# A helical minibinder against a LytTR-type domain

The binder covered a largely polar surface of a bacterial HTH LytTR-type domain-containing protein, made of several loops beside an arginine-rich stretch of helix. All structures and outcomes here were computed, and none came from an assay.

Target sequence: MEKRIPLTTKNNIYFVIPDDILYCKCNNTSTTFYLRNQPEITISKGMKVVEKLLDGNNFIRPHQSYLVNQNHIVMVDKTDNYTLVLSNNQRLPSAIRRRKEMMDLLKVG

Starting binder, 78 residues: SREREAHRYQIRYLDLDQEVYDRNEAGEDVTAVVRRVARLLRAIARSRYGLEALARELRASFRSFLRGKGLSRYLPLV

Predicted structure:
Amino acid sequence: MEKRIPLTTKNNIYFVIPDDILYCKCNNTSTTFYLRNQPEITISKGMKVVEKLLDGNNFIRPHQSYLVNQNHIVMVDKTDNYTLVLSNNQRLPSAIRRRKEMMDLLKVG
Amino acid sequence: SREREAHRYQIRYLDLDQEVYDRNEAGEDVTAVVRRVARLLRAIARSRYGLEALARELRASFRSFLRGKGLSRYLPLV
């Protein structure tokens, strides 16, 4: 019984499994969901709404514009400013001021 | 190299952008940090590595962020 969340676009509603989401990128007014094995989905909701939608699903926020599924982080590249490397080999930046908090979360999690 | 320098600037920008966000969420004054972003953008635009396009991209992104957060009164600083 895998729970799905609705991602509503202009023309469609997509029902996605949270763990299929690799990460989200937000630009204040819209958020793009990057999923494994399917095309990205963009919704007209900001990050605060998206964080609430994904609450309880092991997502971390390395920067105000990014929400990342912790289950898909395969490496933190300390030689490149603690860049997060995902299971699909994408590289996402993390803010220096959030580094301690992120590293604490990753070690505990 | 040009790519390495651009990357270092992007990391600095990302951190300052996060600080503006954090202070604004806390109800704090962001003037000093916005001025630091403006200084960084000018440094990128004047880089010997020809990073004017990066500076324009980051400035546009930052100004869009300010508008979206109701911080348009700070646009003249950037």

Helix 1 of the binder made most of the contacts, while helix 3 reached target N28 and Q64. Each variant was built from, and compared with, the best design so far, called the reference. Substitutions always refer to the binder.

## The polar face of helix 1 and the edge of helix 3

With R12L/E19Y present, the binder's predicted hold on the target loosened. In helix 1, R12 had no steady contact, whereas E19 formed a salt bridge with target R97. Tyrosine cannot supply that charge, a plausible cost, although the variant had no reliable pose and the substitutions were not separated.

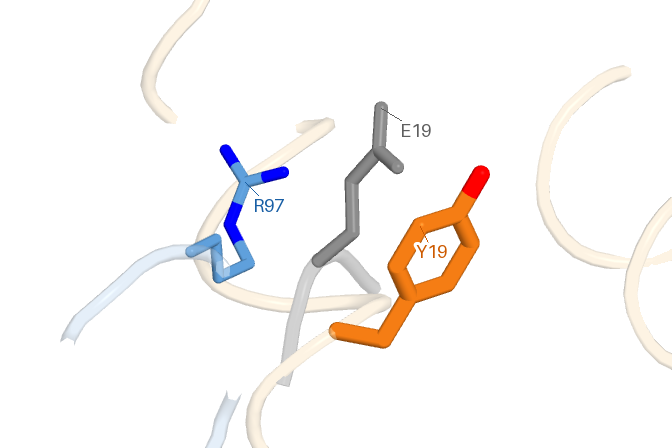
E19Y near target R97, overlaid on the reference pose, with the old side chain gray, the new one orange and target residues blue. In every panel, a dashed line is a polar contact in that particular model; the text goes by what most predictions agree on, which may be fewer bonds.

For predicted binding, E25D/G68E was harmful. Binder E25, in helix 1, had paired with target K48, and G68, in helix 3, grazed target N28. Shortening the first or enlarging the second might have disturbed the fit, but no dependable pose emerged to show which.

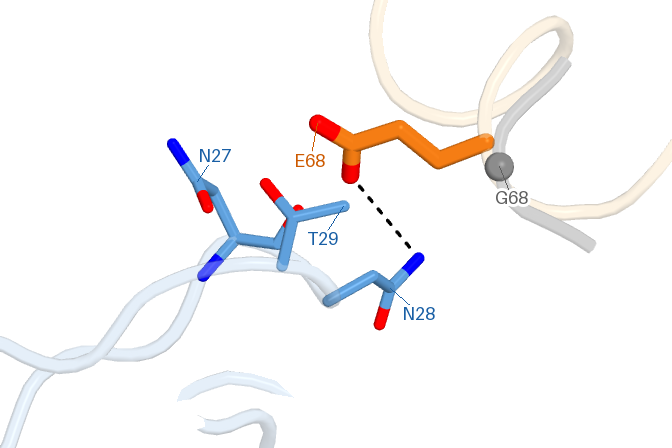
G68E beside target N27, N28 and T29.

The computed outcome of Q18N was a loss. Binder Q18 sat centrally in helix 1, against target H63, Q64, A95, R97 and R98, and hydrogen-bonded to the Q64 backbone. Asparagine keeps the amide but has one methylene less, and in this sequence the binder could not be placed with confidence.

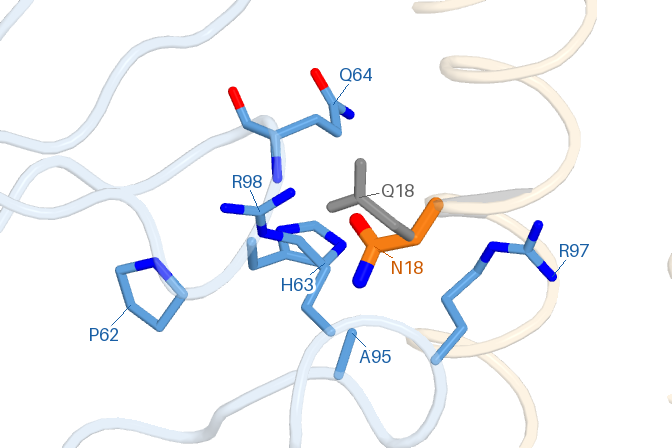
Q18N overlaid on the reference pose, among target P62, H63, Q64, A95, R97 and R98.

S61A brought essentially no predicted change from the reference. Neither side chain at this helix 3 position steadily touched the target. The backbone hydrogen bond from binder F65 to target N28 disappeared at little apparent cost. The substitution was not kept.

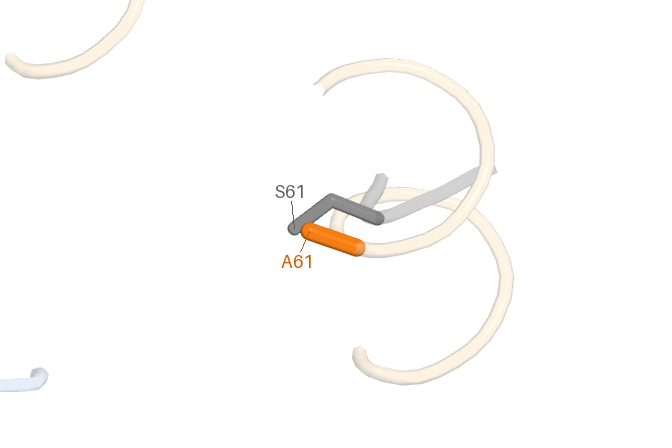
S61A, with no target residue near enough to draw.

Carrying D22A/K69A, the binder was impaired in predicted binding. Alanine removed the helix 1 carboxylate that had paired with target R97, along with a helix 3 lysine that only brushed target N28. The salt bridge seemed the likelier loss, though the pose was uncertain and neither change was tested alone.

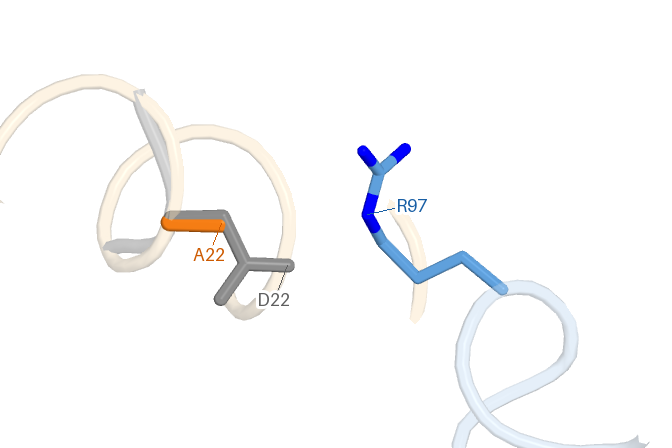
D22A overlaid on the reference pose, beside target R97.

## The middle of helix 1 and the loops facing it

Where D17R/Q18D was made, modelled affinity slipped. Binder D17 had hydrogen-bonded to target H63 and Q64. The pair replaced that small acid with a long base and exchanged the central amide for an acid. Either could have upset the hydrogen bonding, and no trustworthy pose remained.

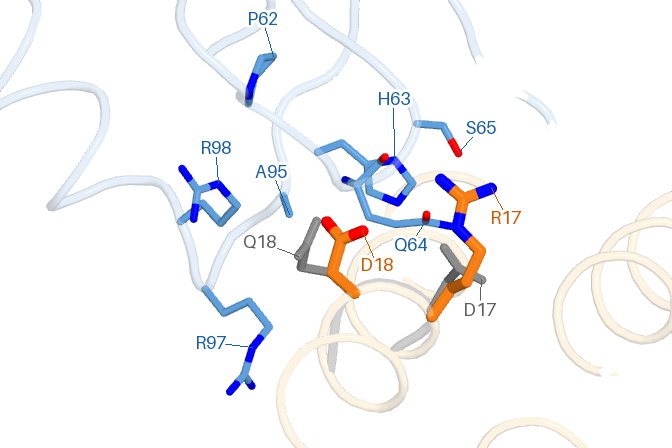
D17R/Q18D overlaid on the reference pose, with target P62, H63, Q64, S65, A95, R97 and R98.

With D15E in place, the predicted grip weakened. Binder D15 had rested against target I96 and R97 and hydrogen-bonded to their backbone. Glutamate kept the charge, yet the pose became unreliable, suggesting that reach mattered: backbone groups can do little to accommodate a longer partner.

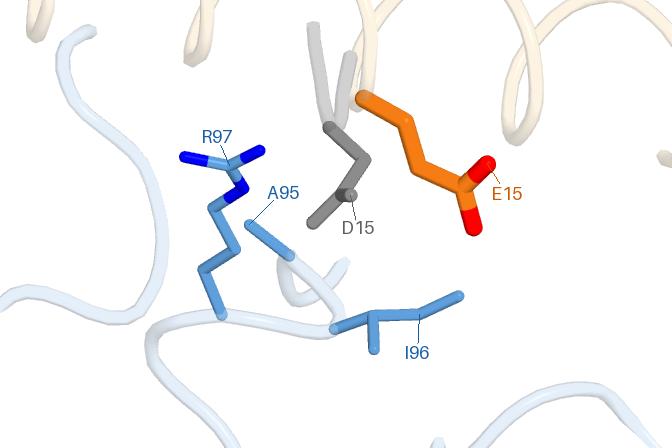
D15E beside target A95, I96 and R97.

Y21Q was detrimental to computed binding. Binder Y21 had hydrogen-bonded to target R61 and lain against target Q64. Glutamine can also form hydrogen bonds, but probably lacked the reach and flat surface of the ring. Its placement was unresolved.

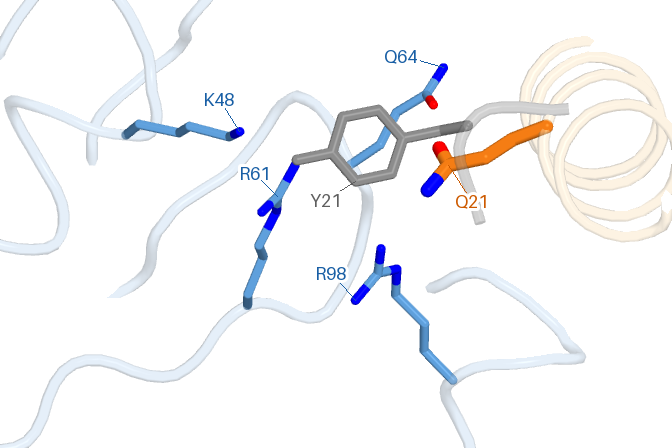
Y21Q with target K48, R61, Q64 and R98.

The result of D17R alone was a predicted loss, again without a settled pose. Arginine is bulky and donates hydrogen bonds where aspartate accepts them, so it probably suited target H63 and Q64 poorly. This change could therefore have sufficed to explain the earlier D17R/Q18D result.

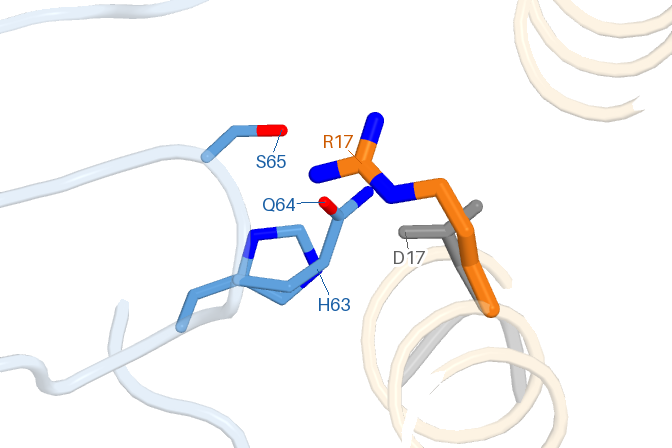
D17R overlaid on the reference pose, near target H63, Q64 and S65.

## Nonpolar contacts and the helix 3 flank

L14Y/S64A marked a predicted step down from the reference. Binder L14 had nestled against target H63, P93 and A95, with a backbone hydrogen bond to H63, while binder S64 in helix 3 just reached target N28. Tyrosine may have crowded the leucine's niche, but the paired changes and doubtful pose left that open.

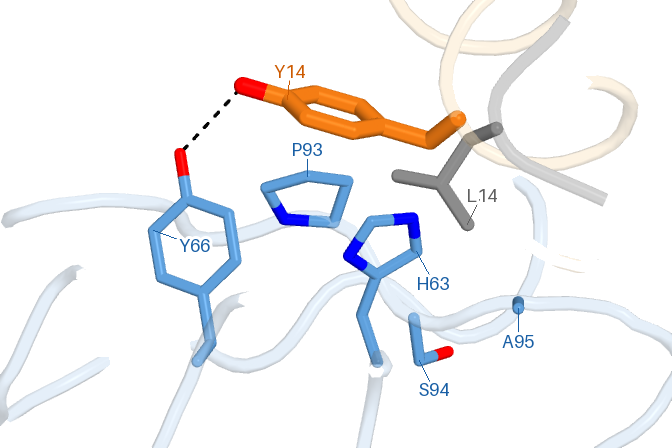
L14Y among target H63, Y66, P93, S94 and A95.

Bearing D17S/F65M, the binder was expected to bind less well. Serine removed the carboxylate facing target H63 and Q64, and methionine replaced the helix 3 ring that had leaned on Q64. No convincing pose resulted. A need for aspartate at binder position 17 would fit every substitution there, though F65M might have contributed.

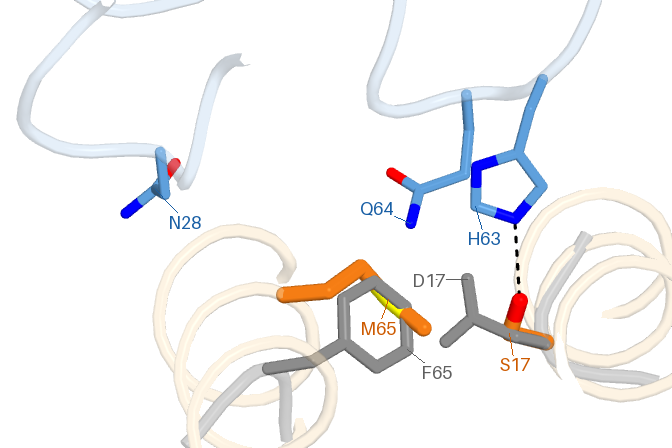
D17S/F65M with target N28, H63 and Q64.

When R63E/K69N was introduced, predicted affinity climbed, and this variant became the reference. Neither new helix 3 side chain steadily contacted the target. The backbone hydrogen bond to target N28 passed from binder F65 to G68, and binder D15 stopped packing against target I96. These shifts did not clearly explain the gain. Shedding positive charge may have helped against a basic surface, although K69A had also done so in a weaker variant.

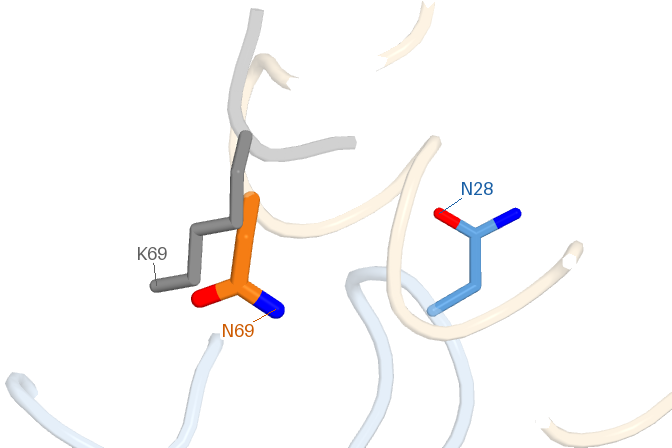
K69N beside target N28.

## Binder position 18 and its surroundings

With Q18N/R36E added to this reference, the modelled hold loosened sharply. The central amide was shortened again, and a charge was reversed in helix 2, where binder R36 had no steady target contact. No reliable pose survived, so making the binder more acidic was evidently no general remedy.

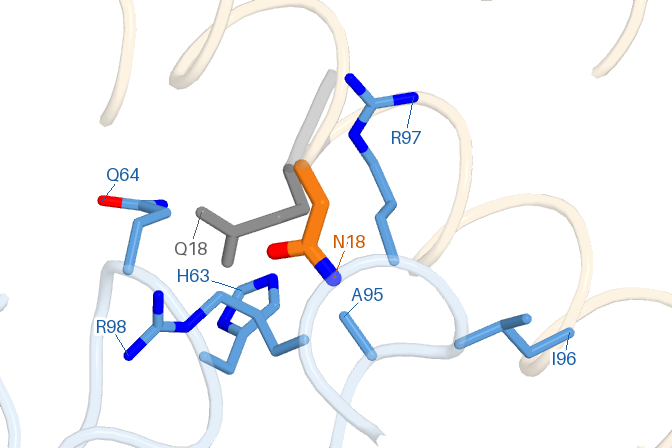
Q18N overlaid on the reference pose, with target H63, Q64, A95, I96, R97 and R98.

For predicted binding, Q18L was severely harmful. Leucine offers similar bulk to glutamine but no side-chain group to hydrogen-bond with the backbone of target Q64. The binder lost any clear placement, consistent with this site needing a polar partner.

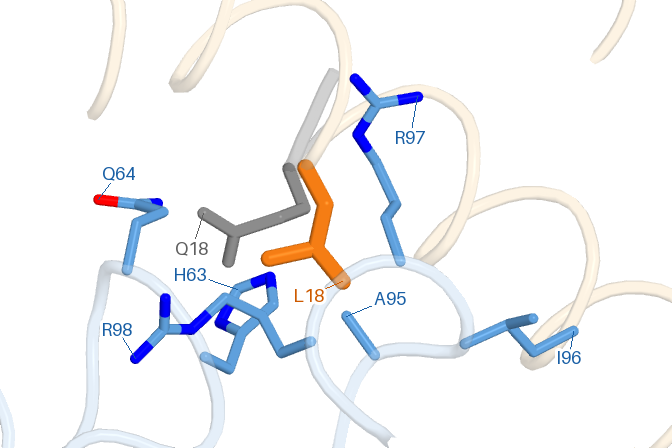
Q18L overlaid on the reference pose, with target H63, Q64, A95, I96, R97 and R98.

The computed outcome of Q18N/V20I was a large loss. Binder V20, in helix 1, had no steady target contact, and isoleucine merely enlarged it slightly. As with the earlier asparagine variants, the pose was too uncertain to reveal new contacts.

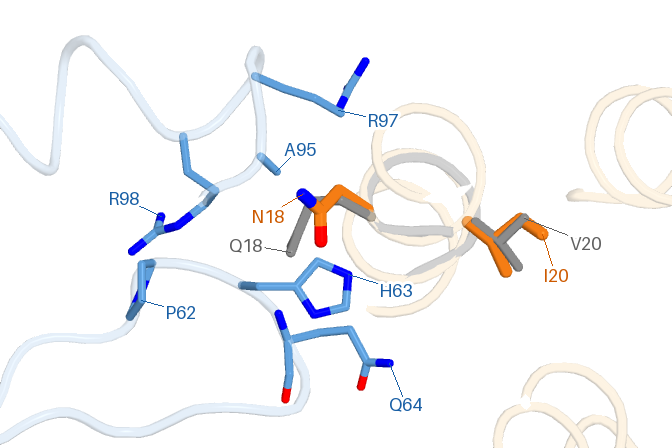
Q18N/V20I overlaid on the reference pose, with target P62, H63, Q64, A95, R97 and R98.

Q18N/A43E was a large predicted improvement on the reference, and replaced it. Binder N18 retained the packing against target H63, Q64 and A95 and the hydrogen bond to the Q64 backbone. It left target R97 and now hydrogen-bonded to target R98, which also gained a salt bridge from binder D22. Binder D15 exchanged its contacts with R97 for renewed packing on target I96, binder D17 lost its bond to target H63, and binder R23 came near the like-charged R97.

Position 43, in helix 2, had no steady target contact before or after. Since Q18N had fared poorly in every other setting, the gain belonged to the combination. E43 might have acted through overall charge or helix packing, but the contacts did not show how.

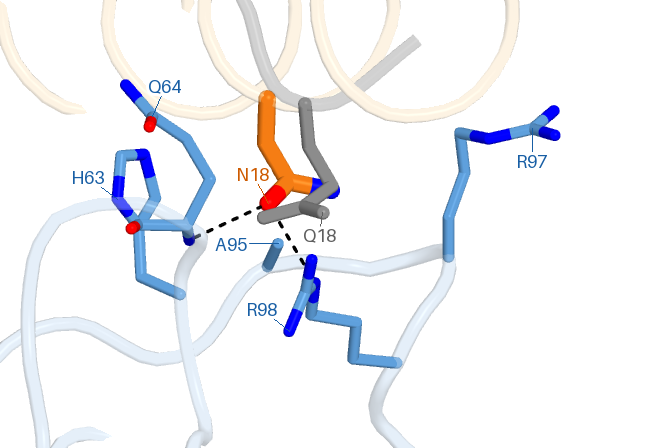
Q18N among target H63, Q64, A95, R97 and R98.

## The N-terminal part of helix 1

Carrying I11W, the binder was improved in predicted binding, and the substitution was kept. Binder I11 had touched target N81, and the larger tryptophan reached both N81 and target I96. Covering that nonpolar side chain probably accounted for the gain, even though binder F65 lost its contact with target Q64.

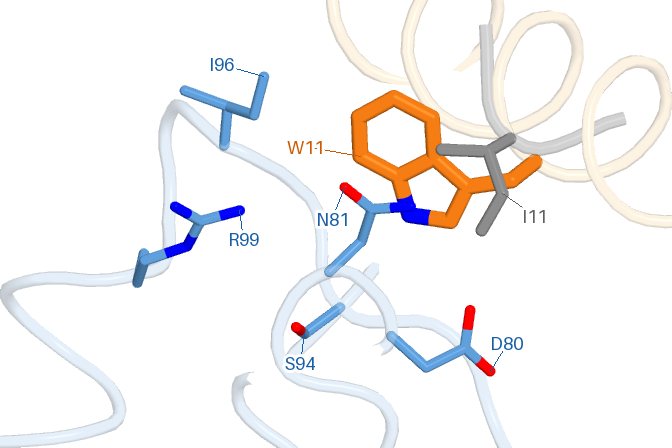
I11W with target D80, N81, S94, I96 and R99.

## The interface as a whole

The best design overall carried I11W/Q18N/A43E/R63E/K69N. It had a confidently modelled interface and was predicted to bind far better than the starting design.

Final binder: SREREAHRYQWRYLDLDNEVYDRNEAGEDVTAVVRRVARLLREIARSRYGLEALARELRASFESFLRGNGLSRYLPLV

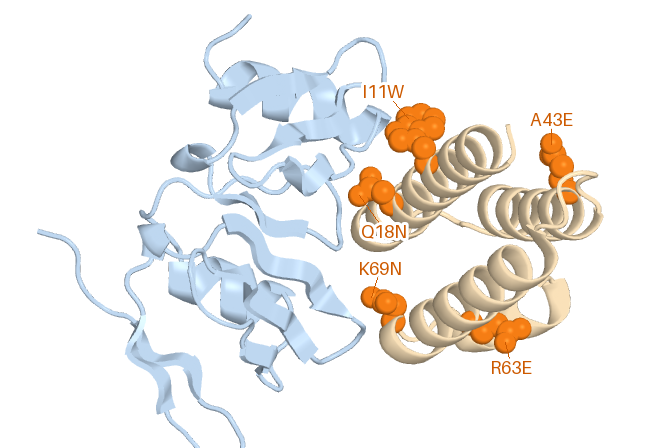
The final complex, with the target pale blue, the binder pale orange and side chains differing from the start as orange spheres.

The predictions favored a binder anchored through helix 1. At one end, binder H7 hydrogen-bonded to target D80, a large aromatic at position 11 covered target N81 and I96, and L14 fitted against target H63 and P93. The middle called for precisely sized polar groups: aspartate at 15 for the target I96 backbone, aspartate at 17 for target Q64, an amide at 18 for the Q64 backbone, and tyrosine at 21 for target R61. Binder E19 and D22 supplied acids beside target R97, with D22 also reaching R98, while binder S64 in helix 3 bonded to target N28.

The models argued against lengthening binder D15, putting arginine at 17 or leucine at 18, and replacing the ring at 21 with glutamine. Removing the acids at 19 or 22 and enlarging L14 were also disfavored, though only in paired substitutions. Asparagine at 18 was favored only alongside A43E, in a binder already carrying R63E/K69N.